Nanobody variants against segregation and condensation protein B

The starting design is a 122-residue nanobody that sits against helices and neighbouring loops of its target, segregation and condensation protein B, using all three CDRs and a little framework.

Target: MSRQSAPEVRESVAPEDDSTAASARSARSAAEVPDVDVDDLPGGLAAALEAILMVAEAPVALPRLAAAVQRPAPVVADVLAALAAEYRGDEGARPRGFELREGAEGWRFYSRPALADVVGRFVLEGQSSRLSQAALETLAVIAYRQPVTRGQVSAVRGVNVDGVVRTLLARGLVAETGQDPTSGASLFGTTGEFLDRMGWTSLDELPALAPHLPGVEAVGELDGLAVD

Starting binder: QVQLQESGGGLVQPGGSLRLSCAASGFPFSENTMSWVRQAPGEGREWVSSITGVVGLTYYDDSVKGRFTIARDNVKNTLYLLMDSLKSDDTAVYYCTTARLDRRRGSLVRVWGQGTQVTVSS

The two are predicted to dock like this:
Amino acid sequence: MSRQSAPEVRESVAPEDDSTAASARSARSAAEVPDVDVDDLPGGLAAALEAILMVAEAPVALPRLAAAVQRPAPVVADVLAALAAEYRGDEGARPRGFELREGAEGWRFYSRPALADVVGRFVLEGQSSRLSQAALETLAVIAYRQPVTRGQVSAVRGVNVDGVVRTLLARGLVAETGQDPTSGASLFGTTGEFLDRMGWTSLDELPALAPHLPGVEAVGELDGLAVD
Amino acid sequence: QVQLQESGGGLVQPGGSLRLSCAASGFPFSENTMSWVRQAPGEGREWVSSITGVVGLTYYDDSVKGRFTIARDNVKNTLYLLMDSLKSDDTAVYYCTTARLDRRRGSLVRVWGQGTQVTVSS
């Protein structure tokens, strides 16, 4: 006997008007028009949301997604949460190399953090491997701890980082993102979407060339404190 | 074994207030959008309000805006609906619900609680 073998819910979330007669067709051929019934497109609402998020350069707020697909925001939120669960590997789905996350600025794809070593080698080796080990270690600290001041980075690294940070700024790998409201010191982070979309949020996401980074052990200490 | 259990319903006079609760277990509550849906006697189910999991964005049907407040406590895995200025039209069974991905993929399935009765005497 199966119990929850098939919870029969007709996706009857209150907003139902989305199921109105939509024609399967090539609506965009004439060019007009923003009138889109996503249920007539290949893959439906879920695929339309994936397509938008794939090309977006920044997180997309739920109301913007809802307007773009012409569906109520609660319906879109349900689909986004289900997609995120699928990409995580919930319910036996194949885990993906990317994740879908809700943040304060909206929804966005990120590279799966567990694969950060692979992604980091591709990103760094494919362009220029001229960064020193010190620069890579400093970049890892900034990526993990951002937004962060030079002093905070120096404290983690145990050395002065001014020259390395200048190099990372010049290479476009980090940028100033604001000022610490308490101290007034500049805050730094990895540049824009490039590293954010790769999901670099942990020191263990960098290549093995960072074995001296205290971040792995510091992360372990934080985890140990939580477990302890 | 996803479970949703509503409580807090009851009989109240027009203009009164109630606070509904929904205890959730068996799934990653903080990752899920949670919703309240109501069903009046002889009518279909009517969406009332939703709240997203991580950021907590809230959405309301026009008929309840300004009177109802949805909230969640991700530590206690509990969803709330604070209902103020109740009207006789608000009389219904109120359900806590969330959507989940079917293992067979490609279909969104809803999980429902048992419901709690709210009656506003006219």

All structures here are computed, and effects on binding are estimated from them rather than measured. Numbering runs sequentially along each chain, without an antibody scheme.

In CDR1, E31 forms a salt bridge with target R88, and T33 rests on target A77. CDR2 meets target E102 through T52, V54 and V55, while its S50 and Y59 join framework W47 around target P74. In CDR3, R100 and R110 pair with target E91 and D78, respectively. Each variant is built on the best design so far, the incumbent, and compared with it.

1. Binder L101, in CDR3, lies against target E86. Is L101I tolerated without loss of predicted affinity? Prediction: Yes, and modelled affinity even improves, so this variant becomes the incumbent. The pose shifts, and I101 touches target A82 as well as E86. Isoleucine branches closer to the backbone than leucine, which may fit this helix surface better.

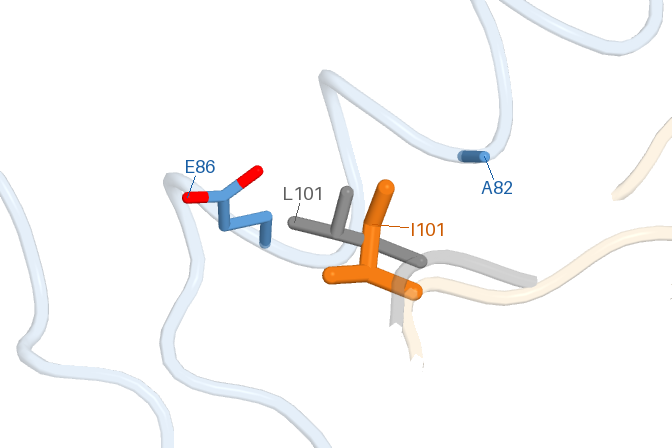
L101I near target A82 and E86, with the old binder laid onto the new pose, the old side chain gray, the new one orange and target residues blue. Throughout, dashed lines are the polar contacts of just the one model drawn; the text goes by what most predictions agree on, which may be fewer bonds.

2. Binder T33, in CDR1, contacts target A77 and D78 and hydrogen-bonds to the A77 backbone. In which direction is T33F expected to shift affinity? Prediction: Downward; computed affinity drops sharply, and the incumbent stays. The variant cannot be placed reliably on the target. Phenylalanine lacks the hydroxyl for that bond, and its ring is probably too large for a spot so near the helix.

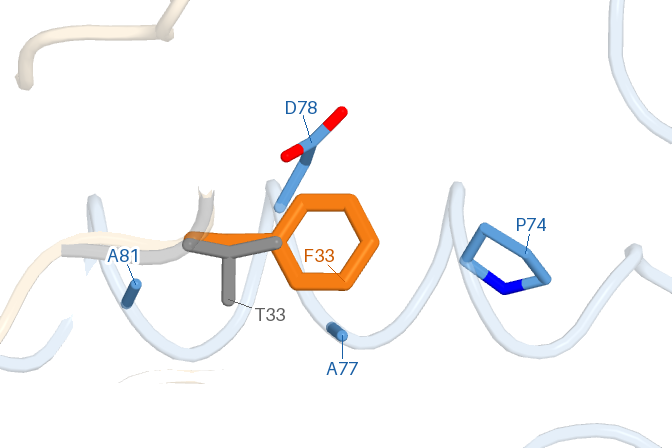
T33F laid onto the earlier design's pose, beside target P74, A77, D78 and A81.

3. In the binder's CDR3, R100 forms a salt bridge with target E91, while R103 lies along target E91, G92 and A93 and hydrogen-bonds to the G92 backbone. Is R100T with R103G a gain, a loss or neutral for modelled binding? Prediction: A large loss, and neither change is kept. No dependable pose emerges. Removing both arginines probably costs attraction to this acidic target loop, though their separate contributions are unknown.

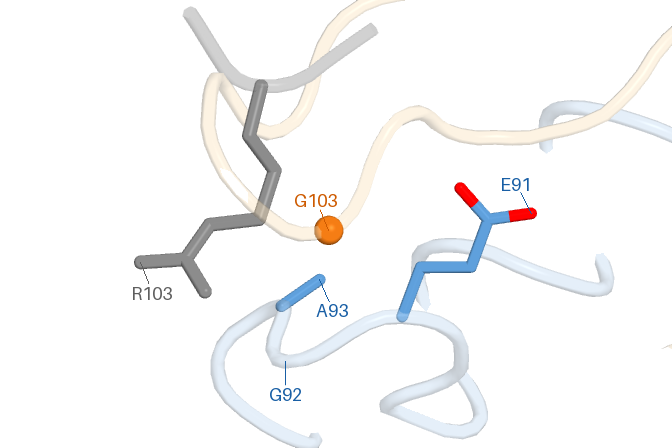
R103G laid onto the earlier design's pose, with target E91, G92 and A93.

4. Binder G53, in CDR2, only grazes target E102. Does the G53I variant hold the target more tightly in the model? Prediction: Seemingly not; its computed grip loosens greatly, and glycine stays. How the variant would sit is uncertain. There may be no room for a bulky side chain, or the loop may need a backbone shape that glycine adopts most easily.

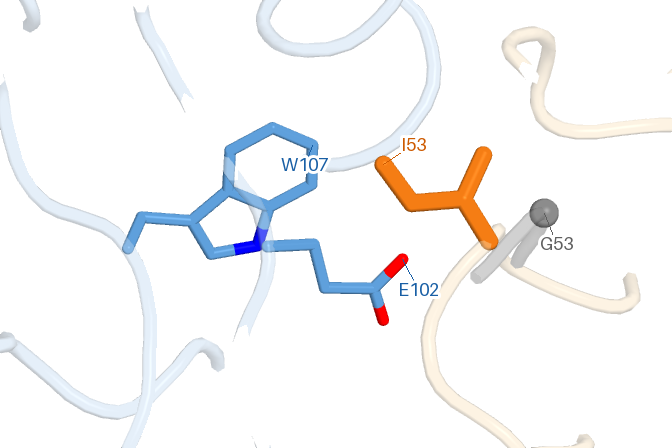
G53I laid onto the earlier design's pose, near target E102 and W107.

5. Binder V55, also in CDR2, rests on target E102 and G103 and makes a backbone hydrogen bond to E102. Is V55G tolerated without loss of predicted affinity? Prediction: No, much of the modelled affinity is lost, and the incumbent stands. The complex has no trustworthy arrangement. Glycine removes the packing side chain and may also leave the loop too flexible to hold its backbone bond.

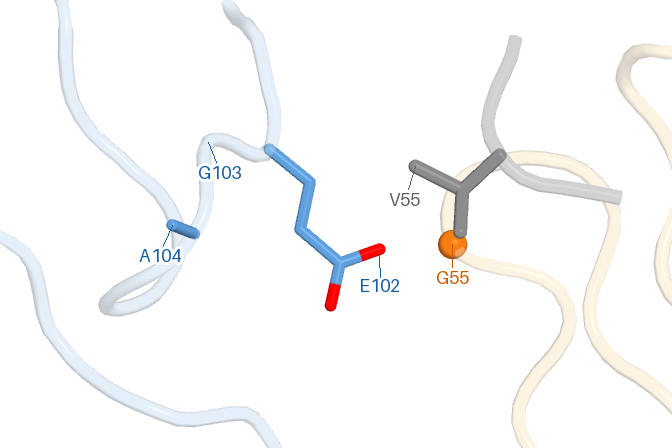
V55G with target E102, G103 and A104.

6. Binder P28, in CDR1, makes only glancing contact with target R88 and D90. Which way is P28T expected to move affinity? Prediction: Upward; computed affinity rises greatly, and the change is carried forward. In a shifted pose, T28 presses against target R88 and hydrogen-bonds to D90. The likely benefit is a hydroxyl that can donate a bond to the carboxylate, which proline cannot do.

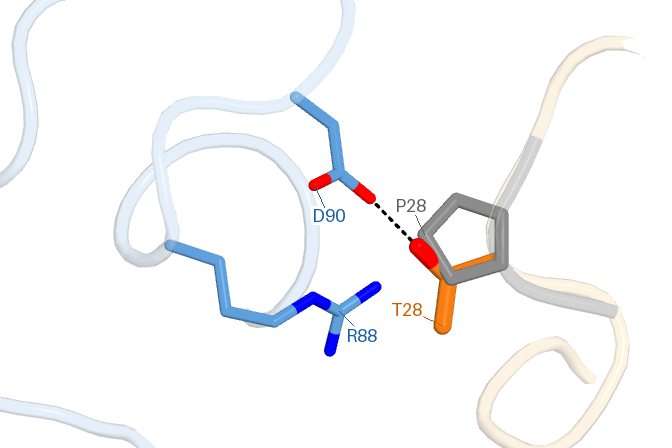
P28T beside target R88 and D90, with the old binder laid onto the new pose.

7. Binder I101 now nestles against target A82, L83 and E86. Should I101Y be labelled a gain, a loss or neutral for modelled binding? Prediction: A loss, so isoleucine remains. The binder repositions, and Y101 touches target E86 and A93 while leaving A82 and L83. Together with the leucine comparison, this suggests that the helix patch suits a compact hydrophobic side chain branched near the backbone.

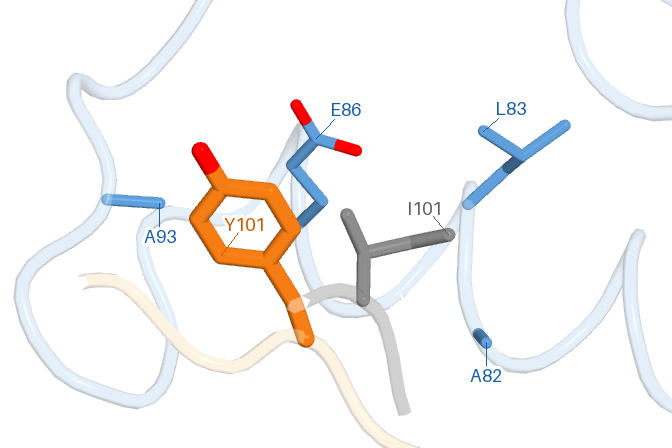
I101Y with target A82, L83, E86 and A93.

8. Binder T28 contacts target R88 and hydrogen-bonds to D90, while V54, in CDR2, lies against target E102 and makes a backbone hydrogen bond to it. Is the variant combining T28Y and V54K expected to hold on more tightly? Prediction: Seemingly not; its modelled grip is far looser, and both changes are dropped. Y28 touches target R88 and D90 without the hydrogen bond, and K54 keeps the backbone bond without the packing. As the pose moves, binder G53 gains a backbone bond to target E102, but binder E31 loses its salt bridge to target R88 and binder L108 leaves target V79. These losses plausibly outweigh the gain, but neither change can be blamed alone.

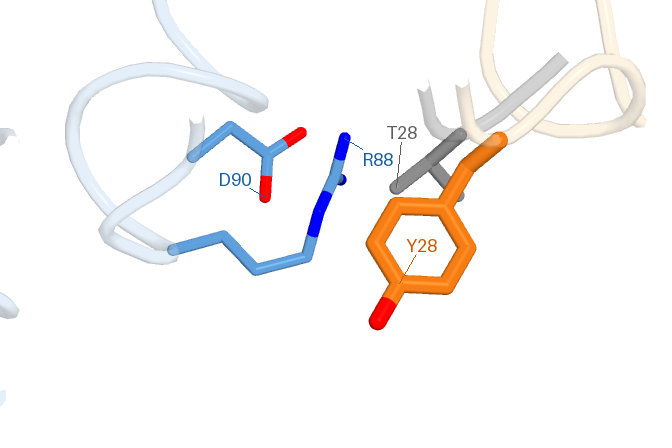
T28Y beside target R88 and D90.

9. Binder V55 still covers target E102 and G103, with its backbone bond to E102. Can V55N be made without losing predicted affinity? Prediction: No, computed affinity falls steeply, and valine is retained. No convincing pose is found. Asparagine is near valine in size but polar, so this result and that of glycine both suggest a need for nonpolar packing here.

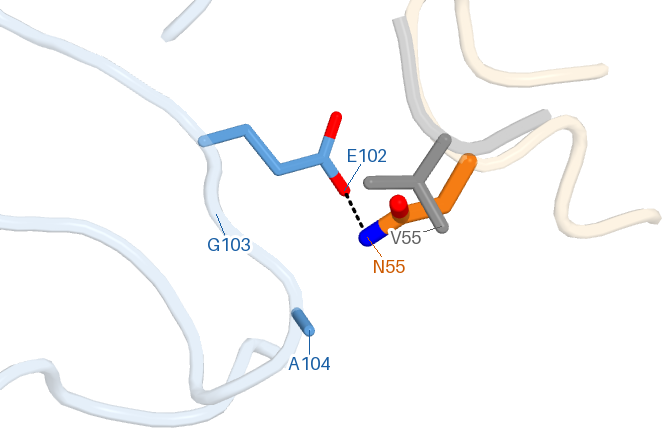
V55N with target E102, G103 and A104.

10. Binder S35, in CDR1, just brushes target D78, as binder G53 does target E102. In which direction do S35M and G53H together shift modelled affinity? Prediction: Downward; a large drop is expected, and the incumbent is unchanged. The variant's placement is unresolved. Histidine may disturb position 53 as isoleucine seems to, and methionine may crowd target D78, but the pair does not separate these possibilities.

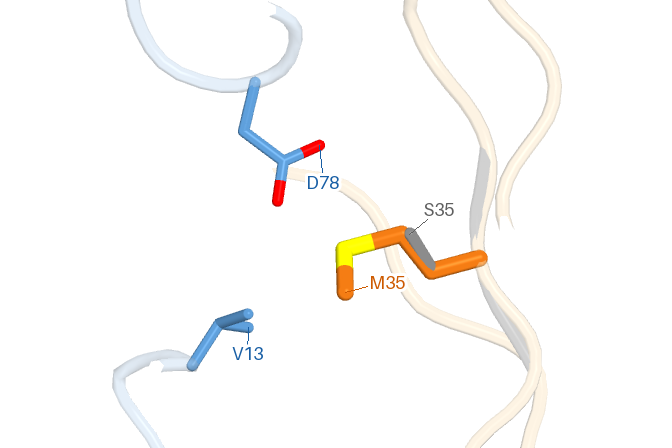
S35M laid onto the earlier design's pose, near target V13 and D78.

11. Binder G26, in CDR1, has no lasting contact with the target. Is G26N a gain, a loss or neutral for predicted binding? Prediction: About neutral, and the incumbent keeps its place. Although the pose shifts, N26 also finds no consistent partner, probably because this position lies outside the interface.

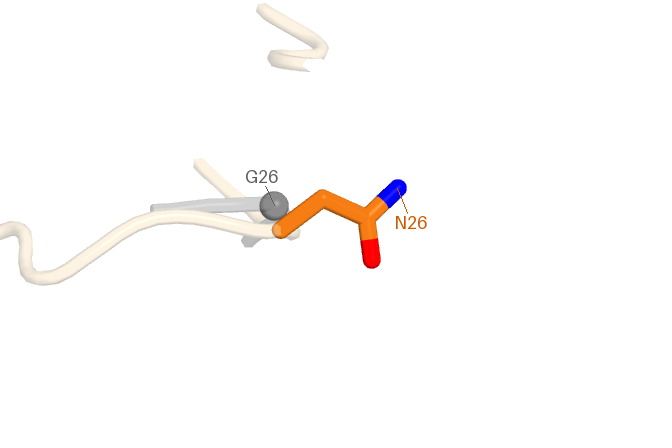
G26N, with no target residue close enough to be drawn.

12. Binder R110, in CDR3, forms a salt bridge with target D78. Does the R110L variant hold the target more tightly in the model? Prediction: Seemingly not; its predicted grip weakens severely, so arginine stays. L110 merely skims target A6 and P7. Leucine cannot pair with a carboxylate, and the missing bridge is the likely cause.

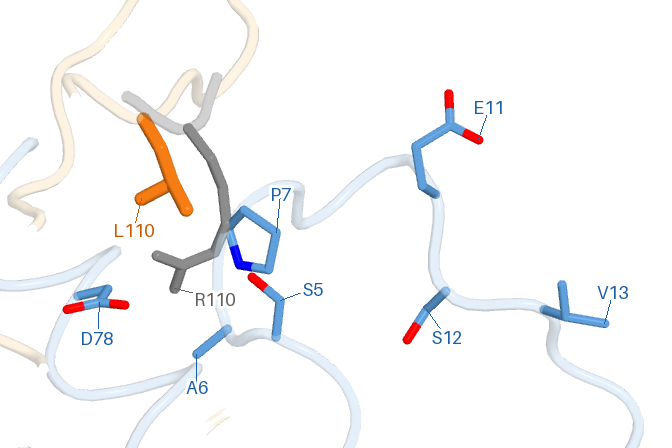
R110L with target S5, A6, P7, E11, S12, V13 and D78.

13. Binder N32, in CDR1, lightly touches target A81, A85 and R88, while L108, in CDR3, rests on target V79. Are N32R and L108V together tolerated without loss of predicted affinity? Prediction: Yes, and computed affinity improves, so both enter the incumbent. R32 lies against target A81 and forms a salt bridge with E91. V108 contacts target V9 as well as V79, and binder framework V2 now reaches target E91. Another positive charge by the acidic loop and the added nonpolar contact could each help, but neither change is tested alone.

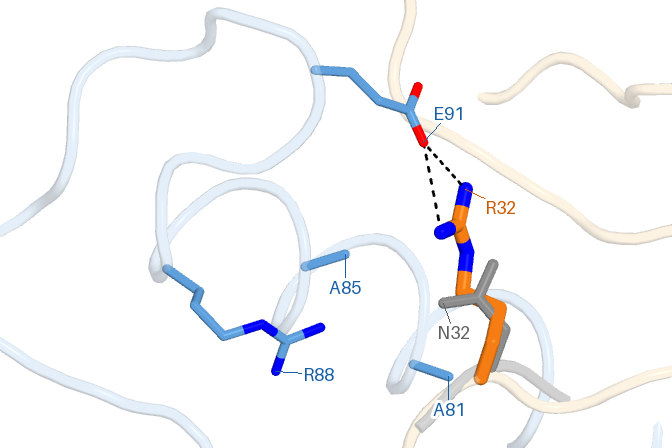
N32R with target A81, A85, R88 and E91.

14. Binder V54 meets target E102 through both packing and a backbone hydrogen bond. Which way is V54P expected to move affinity? Prediction: Downward; modelled affinity drops heavily, and the change is not kept. P54 still touches target E102 but loses the bond. The pose shifts, binder T52 and V55 also lose their bonds to E102, and binder E31 loses its bridge to target R88. Proline has no backbone NH and restricts loop shape, which probably unravels this network.

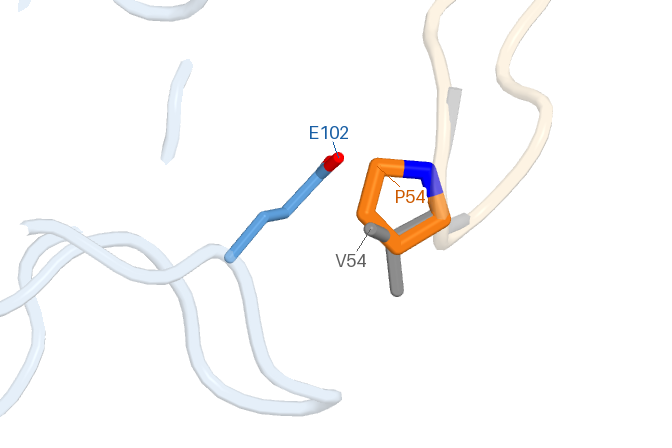
V54P beside target E102.

The best design overall is variant 13, which carries P28T, N32R, L101I and L108V. It is predicted to bind far better than the start, and its interface is modelled with confidence.

Final binder: QVQLQESGGGLVQPGGSLRLSCAASGFTFSERTMSWVRQAPGEGREWVSSITGVVGLTYYDDSVKGRFTIARDNVKNTLYLLMDSLKSDDTAVYYCTTARIDRRRGSVVRVWGQGTQVTVSS

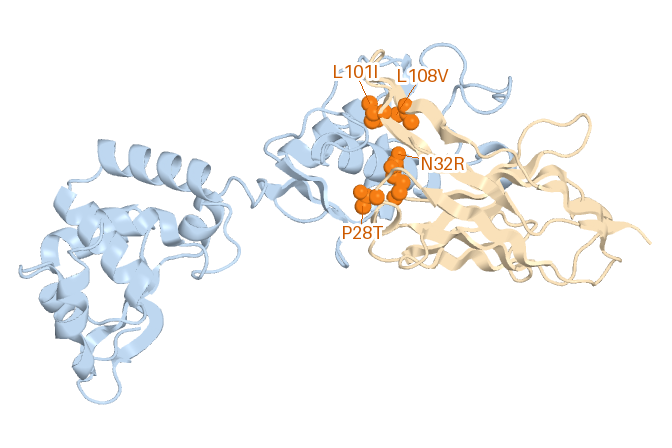
The whole final complex, with the target pale blue, the binder pale orange and side chains that differ from the start as orange spheres.

The predictions favor a binder that meets this target's acidic residues with arginines: R110 for target D78, and R32, R100 and R103 around the target's E91 loop, although those three are tested only in paired changes. Binder E31 supplies the opposite charge for target R88. Small hydroxyl-bearing threonines suit binder positions 28 and 33. Compact hydrophobic side chains suit 55, 101 and possibly 108, while the untested aromatics W47 and Y59 cover target P74. Around target E102, the models favor a CDR2 with glycine at 53 and the hydrogen bonds from T52, V54 and V55 intact. They disfavor bulk at binder positions 33 and 53, tyrosine at 101, proline at 54, glycine or asparagine at 55, and removal of the CDR3 arginines that face the target.